# Nanobody substitutions against a HEPN AbiU2-like protein

The target is a HEPN AbiU2-like domain-containing protein from Gammaproteobacteria.

Target sequence: MEKKNKLSVDEIVESMLSSVCETSNSERVWRVLIDPVMHLEFKTQFNMYSSFMLTTSRSTFATLLMGLSRISDDQNNSMSIPKLLELAESDSNSVEIEELRHKYSDLNKTWQSLKHIRHNVYAHISANTTEFSAFERAGVTPNDLTEAANVTKEIVLSVYDLLGYDSAPYKNLHVDAKLDLQKLFRNLKAGRDVRLSGA

Starting nanobody, numbered sequentially: QVQLQESGGGLVQPGGSLRLSCAASGSTFSIGLIGWYRQAPGKQRELVAAIESDGTTYYADSVKGRFTISRDNAKNTVYLQMNSLKPEDTAVYYCTADSAWEPVDYWGQGTQVTVSS

Predicted starting complex, target first:
Amino acid sequence: MEKKNKLSVDEIVESMLSSVCETSNSERVWRVLIDPVMHLEFKTQFNMYSSFMLTTSRSTFATLLMGLSRISDDQNNSMSIPKLLELAESDSNSVEIEELRHKYSDLNKTWQSLKHIRHNVYAHISANTTEFSAFERAGVTPNDLTEAANVTKEIVLSVYDLLGYDSAPYKNLHVDAKLDLQKLFRNLKAGRDVRLSGA
Amino acid sequence: QVQLQESGGGLVQPGGSLRLSCAASGSTFSIGLIGWYRQAPGKQRELVAAIESDGTTYYADSVKGRFTISRDNAKNTVYLQMNSLKPEDTAVYYCTADSAWEPVDYWGQGTQVTVSS
């Protein structure tokens, strides 16, 4: 029987791959900006440029939350990971798909917590609010969000591989975000030190 | 918003000890890294010690082995035990806290520590 598939599973996985890559990139920038070691080393630079750092942090966090909300949305018409796995499953890949379902379900605490605080998540995104107490009451940590972004990207890439595509170009897209910020801050610090010593 | 209140500063002889306390109030569940910076007259503020919510600690080289930072999460309070105090430890000690979620920090008003004979 010909299925009335308006979007093929191939088209769905490519759309979701773009989404999880954007989510992952935003997560990595956000995590560098809140990294305790970065703050211990570069406290002056964070404080001197605080408006830029805070705005960038809030924008990347909002993108992360929107991305995680999209891929975990359980509505019937959503492009979620459970739906992707359902559409990609065949007799020839059933074992691999079930392994990916386990990886997704290992994050169930995080998914249920995000679902529970959905009002505050959407209000944060739309109002650009920093109401973090809702996450903490739900028991969600920054590390939980990092794991969710990483694992969900791995799942979508694995489906991409199972459908016969090459995921290798996507696996290391943002390796140097922390190193890049360290280089930037070291240059800013060195420039300030030169100006102060010349006074 | 987070408010930080330091206590425990004062005058002490060289070789003596003091225990600083920093009580946090407000949105304290948003705090990740908390600790102390100090500023001596005419000098820049410098890190003394810091502690993460998971208990990971950081110390300046100049205080390692003499100072111990600890955290009582039930009281939202961080302590700095300062032993074997030296005159060069004389400074205003500021409690600081970093948000766990964004690049924002909070500072107390400071407490004076004076090490003098």

Every structure and outcome here comes from computational prediction, not from measurement.

## CDR3 and the neighbouring loops

Q: The binder's A100, in CDR3, only grazes target I34 and P142. What does A100→Q do?

A: The predicted effect is positive, and this design becomes the reference. Q100 hydrogen-bonds to target E136 and rests against P142. A longer, polar side chain probably suits a spot that alanine can hardly span.

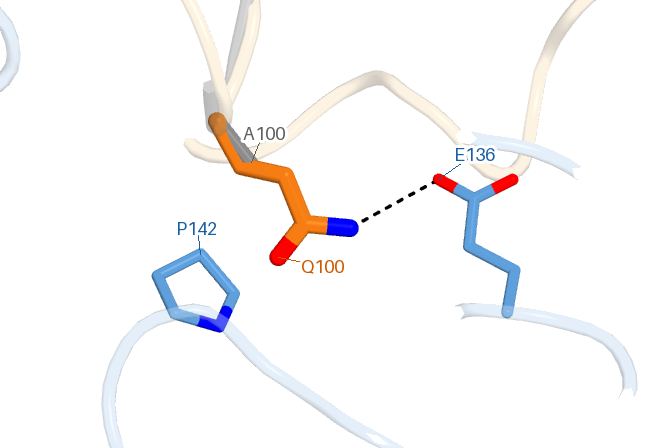
A100→Q beside target E136 and P142, with the old side chain gray, the new one orange and target residues blue. Dashes in these pictures mark polar contacts in a single prediction; the description keeps to bonds found in a majority of the models.

Q: In CDR1, F29 contacts target E136, and L33 contacts target P36 and L40. In CDR2, Y58 lies against target V37 and L40. How do F29→D, L33→F and Y58→L fare together?

A: The design scores far below the reference and yields no reliable binding geometry. Aspartate might repel target E136, but no substitution can be singled out.

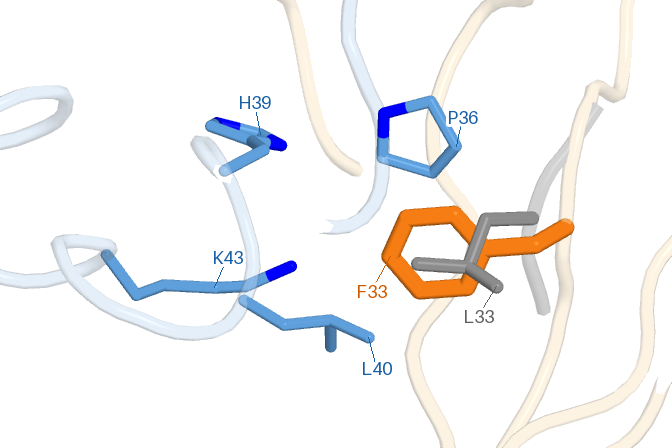
L33→F with target P36, H39, L40 and K43.

Q: G32 in CDR1 has no lasting contact. In CDR3, E102 forms a salt bridge with target R58 and touches L54 and F132, while P103 nestles among target L33, F46, M53, L54 and S57. What follows from G32→A, E102→F and P103→F?

A: Computed binding goes down sharply, and the nanobody cannot be placed with confidence. Lost charge pairing and crowding are both plausible causes.

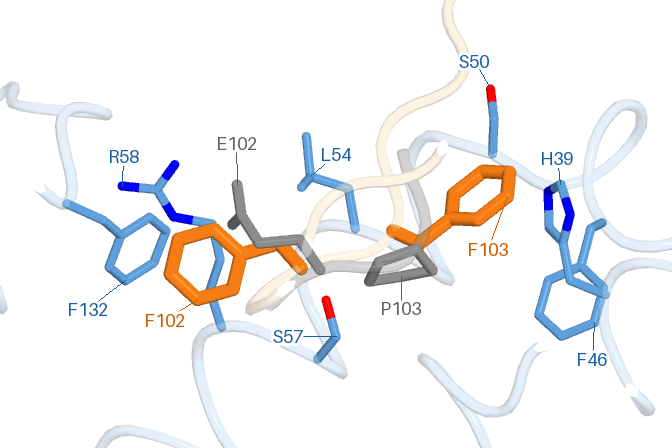
P103→F and E102→F near target F46, L54, S57, R58 and F132.

Q: Binder L33 touches target P36 and L40, D98 in CDR3 pairs with target K43, and Q100 meets target E136 and P142. What about L33→F, D98→Y and Q100→V?

A: This design underperforms badly in silico. F33 keeps leucine's partners, and Y98 trades the salt bridge for contact with P36, H39 and the backbone of target L33. V100 retains only P142. Binder E52 also loses target P36, and D105 its hydrogen bond to target N47, so the new rings may be shifting the interface.

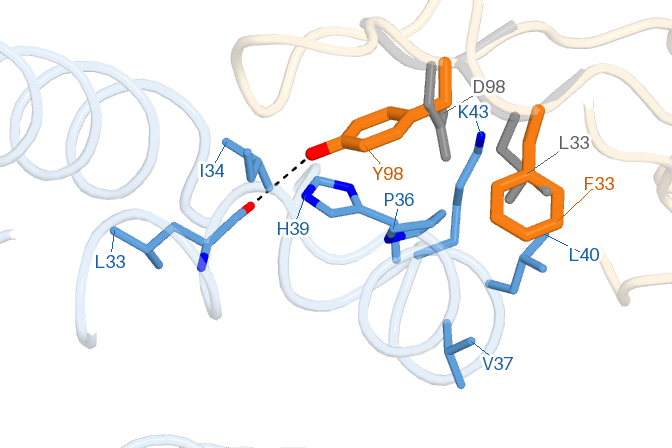
D98→Y and L33→F near target L33, P36, H39, L40 and K43.

Q: Binder L33 lies against target P36 and L40, while D98 and E102 pair with target K43 and R58. What happens with L33→M, D98→S and E102→R?

A: The predicted effect is strongly negative, with no dependable model of the complex. Arginine facing target R58 could be repulsive, though the other substitutions may contribute.

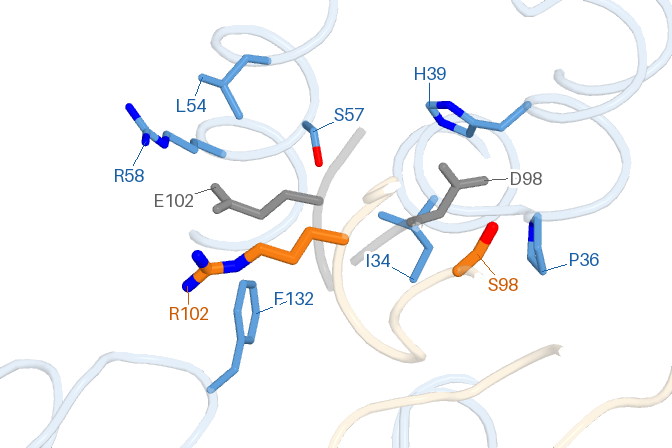
E102→R and D98→S near target P36, H39, L54, R58 and F132.

Q: Binder F29 leans on target E136. What does F29→S do alone?

A: Computed binding is about unchanged, and the reference keeps F29. Serine hydrogen-bonds to E136, apparently a fair exchange for the ring's contact.

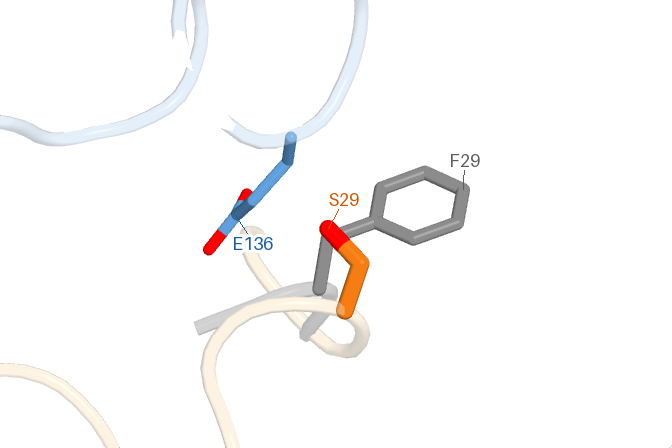
F29→S beside target E136.

## Binder positions 100 to 103 and their surroundings

Q: Binder W101 sits among target W30, F61, F132, F135, T141, P142 and L145, hydrogen-bonding to E136 and, through backbone, to W30. How does W101→Y compare?

A: It scores far below the reference. Tyrosine keeps the backbone bond and contact with F132, F135 and P142, and adds a hydrogen bond to target V140's backbone. The other contacts disappear, suggesting that this largely hydrophobic pocket needs tryptophan's broader ring.

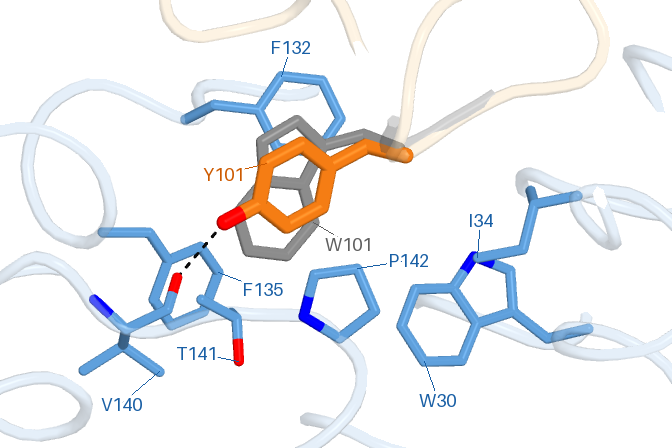
W101→Y among target W30, F132, F135, V140 and P142.

Q: Binder E102 pairs with target R58 and touches L54 and F132. What comes of E102→W?

A: Computed binding goes down steeply. Tryptophan lies against target S57, R58, F61 and F132, but gives up L54 and the salt bridge. Added bulk seems a poor replacement for a well-placed negative charge.

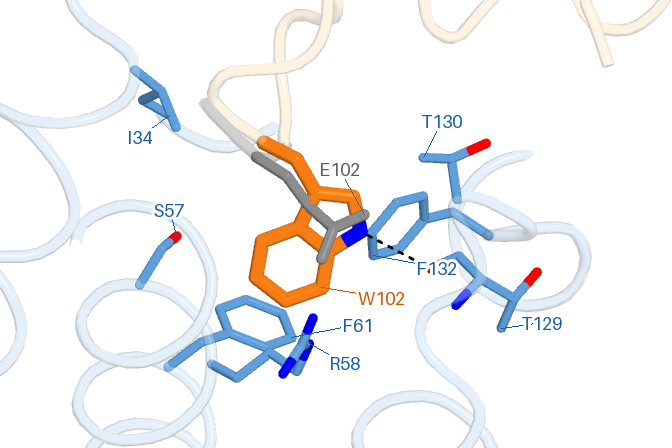
E102→W near target S57, R58, F61 and F132.

Q: Binder Q100 hydrogen-bonds to target E136 and touches P142. What is the effect of Q100→R?

A: The design scores about level with the reference, so Q100 stays. Arginine only brushes target I34, E136 and P142, forming no salt bridge. The contacts do not explain the tie, which suggests that glutamine's hydrogen bond is not essential.

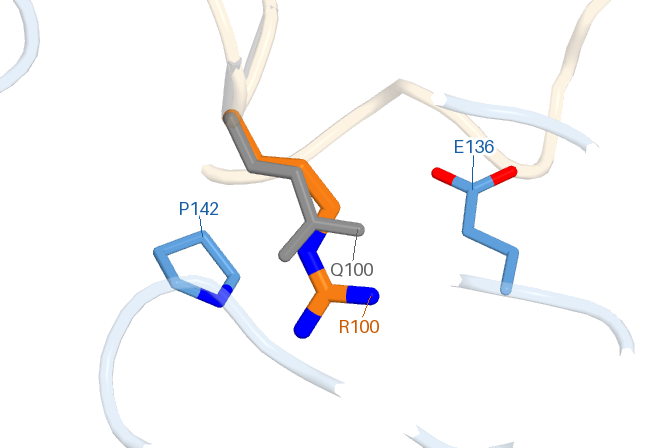
Q100→R beside target E136 and P142.

Q: Binder E102 pairs with target R58, P103 occupies the hollow by target F46, M53 and L54, and D105 in CDR3 bonds to target K43 and N47. How do E102→D, P103→S and D105→V fare?

A: They underperform by a wide margin in silico. D102 keeps the salt bridge, and S103 hydrogen-bonds to target S57 and the backbones of M53 and L54. V105 merely touches K43. The new bonds may not repay the loss of proline's rigidity and nonpolar ring, or of the charge at 105.

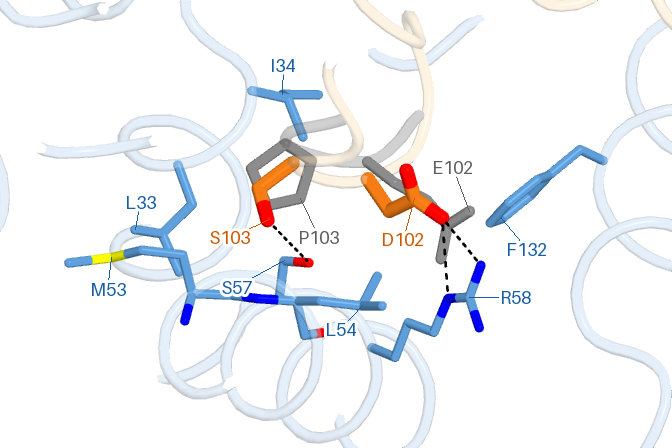
P103→S and E102→D near target M53, L54, S57, R58 and F132.

Q: Binder I34 in CDR1 makes no consistent contact, Q100 meets target E136 and P142, and P103 sits by target F46, M53 and L54. What do I34→T, Q100→A and P103→F produce?

A: The predicted effect is heavily negative, and no trustworthy arrangement emerges. Reverting position 100 presumably costs something, and phenylalanine may crowd the hollow, but their shares are unknown.

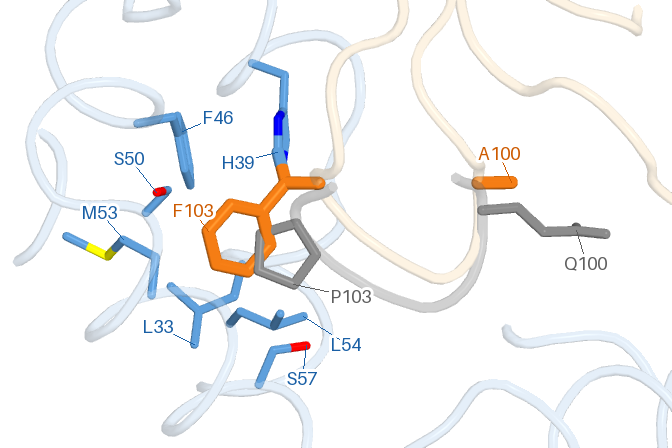
P103→F and Q100→A, with target L33, F46, M53, L54 and S57 drawn.

Q: Binder S27 in CDR1 has no regular partner, L33 touches target P36 and L40, and D105 bonds to target K43 and N47. What about S27→A, L33→V and D105→P?

A: The design falls far below the reference in predicted score. A27 remains unengaged, V33 reaches only P36, and P105 scarcely meets its former partners. Binder L47 and E52 also lose target L40 and P36, respectively. Both thinner packing and the missing salt bridge probably matter.

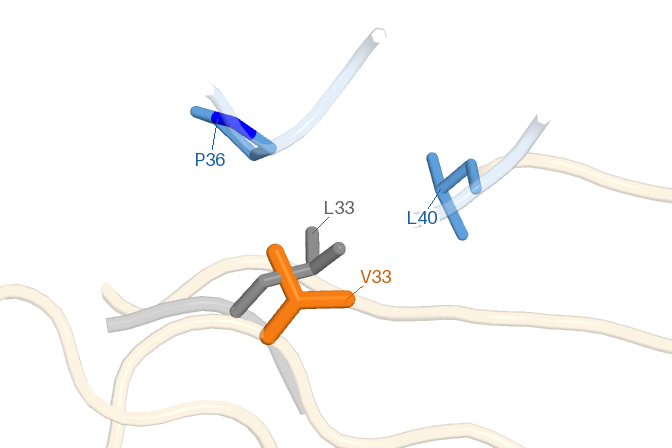
L33→V beside target P36 and L40.

Q: Binder P103 fits among target L33, F46, M53, L54 and S57. What does P103→L do by itself?

A: Computed binding goes down drastically, leaving no credible placement. Leucine is also nonpolar, so proline's compact shape or its restraint on the loop is probably what counts.

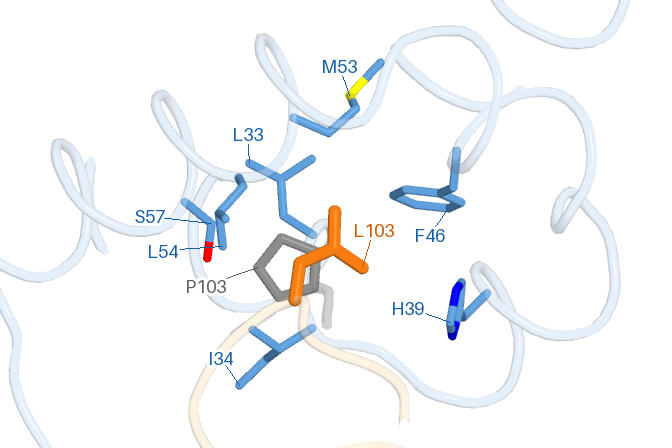
P103→L among target L33, F46, M53, L54 and S57.

## Around target P36, L40 and K43

Q: Binder F29 touches target E136. D98 and D105 both pair with target K43, and D105 also bonds to N47. How do F29→S, D98→L and D105→E fare?

A: The design outperforms the reference in silico and replaces it. S29 hydrogen-bonds to E136, L98 settles against target P36 and H39, and E105 maintains a salt bridge to K43. Since F29→S alone was neutral, the gain probably comes from 98, 105 or both. One acidic partner may suffice for K43, freeing 98 for nonpolar contact.

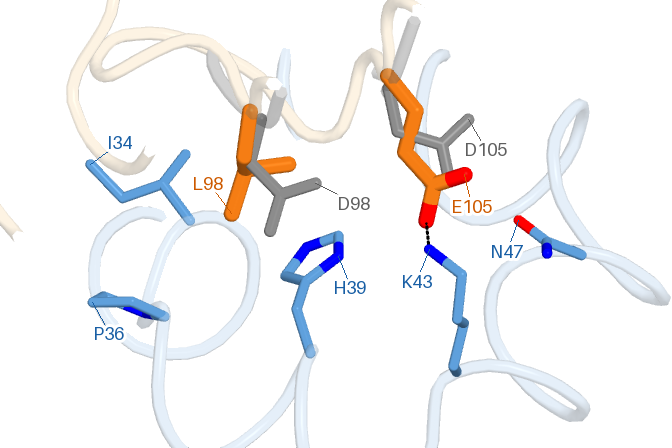
D105→E and D98→L near target P36, H39, K43 and N47.

Q: Binder E52 in CDR2 touches target P36, while D54 in CDR2 and S99 in CDR3 have no stable contacts. What follows from E52→L, D54→G and S99→N?

A: The predicted effect is roughly neutral, and the reference stands. L52 still touches P36, and the other positions stay unengaged, consistent with little change at the interface.

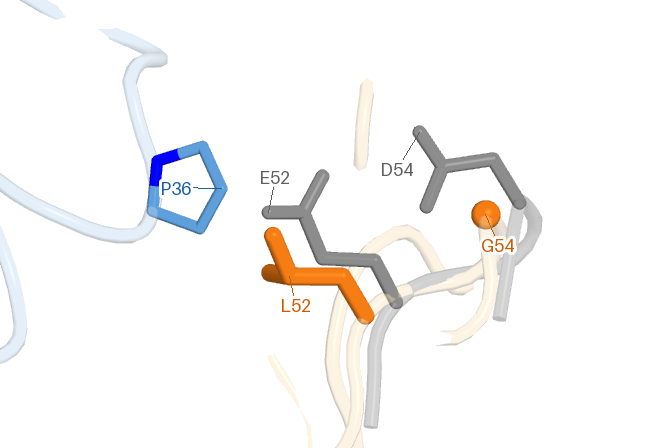
E52→L and D54→G, with target P36 drawn.

Q: Binder L33 spans target P36 and L40. What happens with L33→A?

A: It scores below the reference. Alanine keeps P36 but loses L40, probably because it is too short to cover this nonpolar patch.

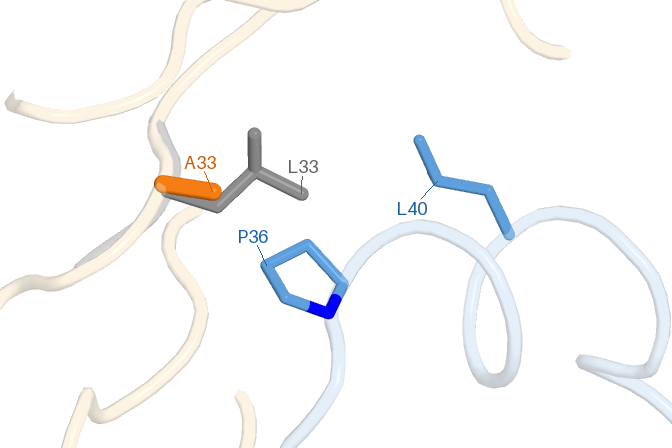
L33→A beside target P36 and L40.

Q: Binder S29 bonds to target E136, E52 touches target P36, and Y58 lies against target V37 and L40. What do S29→M, E52→L and Y58→I achieve?

A: Computed binding goes up, making this the reference. M29 rests on E136, L52 stays on P36, and I58 only skims L40, while binder E105 gains a hydrogen bond to target N47. These contacts do not clearly explain the gain or credit any one substitution.

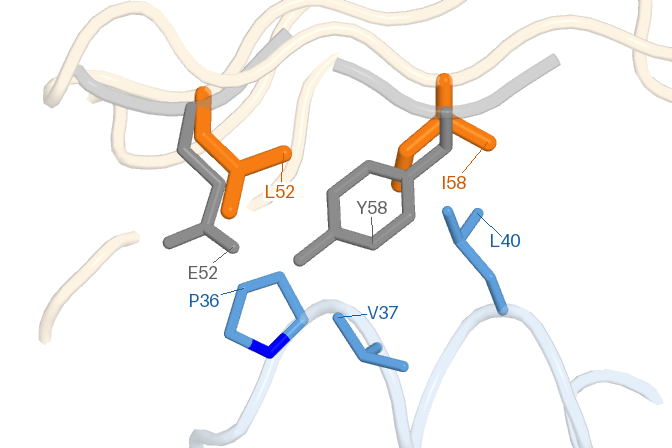
Y58→I and E52→L near target P36, V37 and L40.

Q: Binder L33 still covers target P36 and L40. What does L33→Y do?

A: The design underperforms in silico. Tyrosine keeps both partners and adds hydrogen bonds to target H39 and K43. Binder W101 gains target L145, but M29 and S30 lose contacts with target E136, and Y37 loses L40. The larger ring may nudge the nanobody out of position.

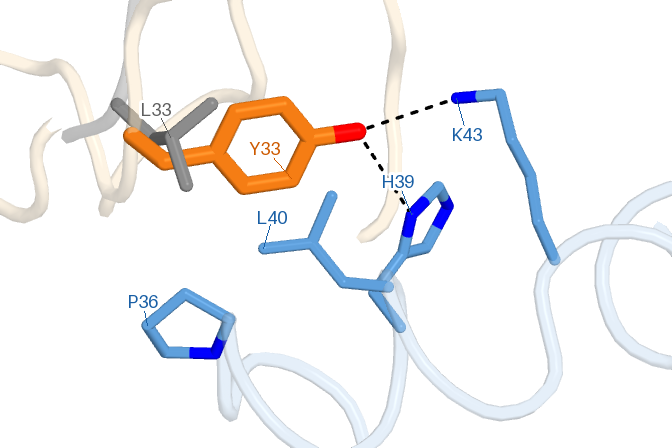
L33→Y among target P36, H39, L40 and K43.

## The whole interface

The best design overall carries F29→M, E52→L, Y58→I, D98→L, A100→Q and D105→E. It scores far above the start, with a confidently predicted interface.

Final sequence: QVQLQESGGGLVQPGGSLRLSCAASGSTMSIGLIGWYRQAPGKQRELVAAILSDGTTIYADSVKGRFTISRDNAKNTVYLQMNSLKPEDTAVYYCTALSQWEPVEYWGQGTQVTVSS

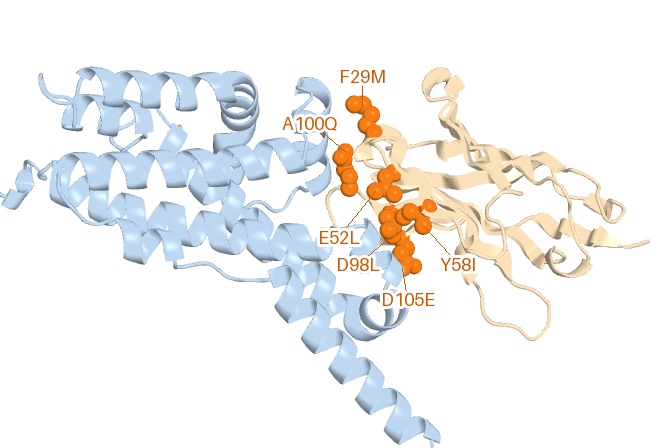
The final complex, with the target pale blue, the binder pale orange and side chains that differ from the start as orange spheres.

The predictions favor an interface anchored by CDR3: tryptophan at 101 in the pocket around target W30, F61 and F135, glutamate at 102 facing target R58, and proline at 103 against target F46, M53 and L54. They also favor an acidic residue at 105 for target K43, and a long polar side chain at 100 near target P142.

Around target P36 and L40, they favor medium-sized nonpolar side chains. Leucine at binder position 33 scores above both alanine and tyrosine, while the support for L52, I58 and L98 comes only from combined substitutions. Position 29 appears more tolerant.

The modelled outcomes argue against shrinking W101, replacing P103, removing the negative charge at 102, or adding hydrogen bonds at the expense of a snug fit.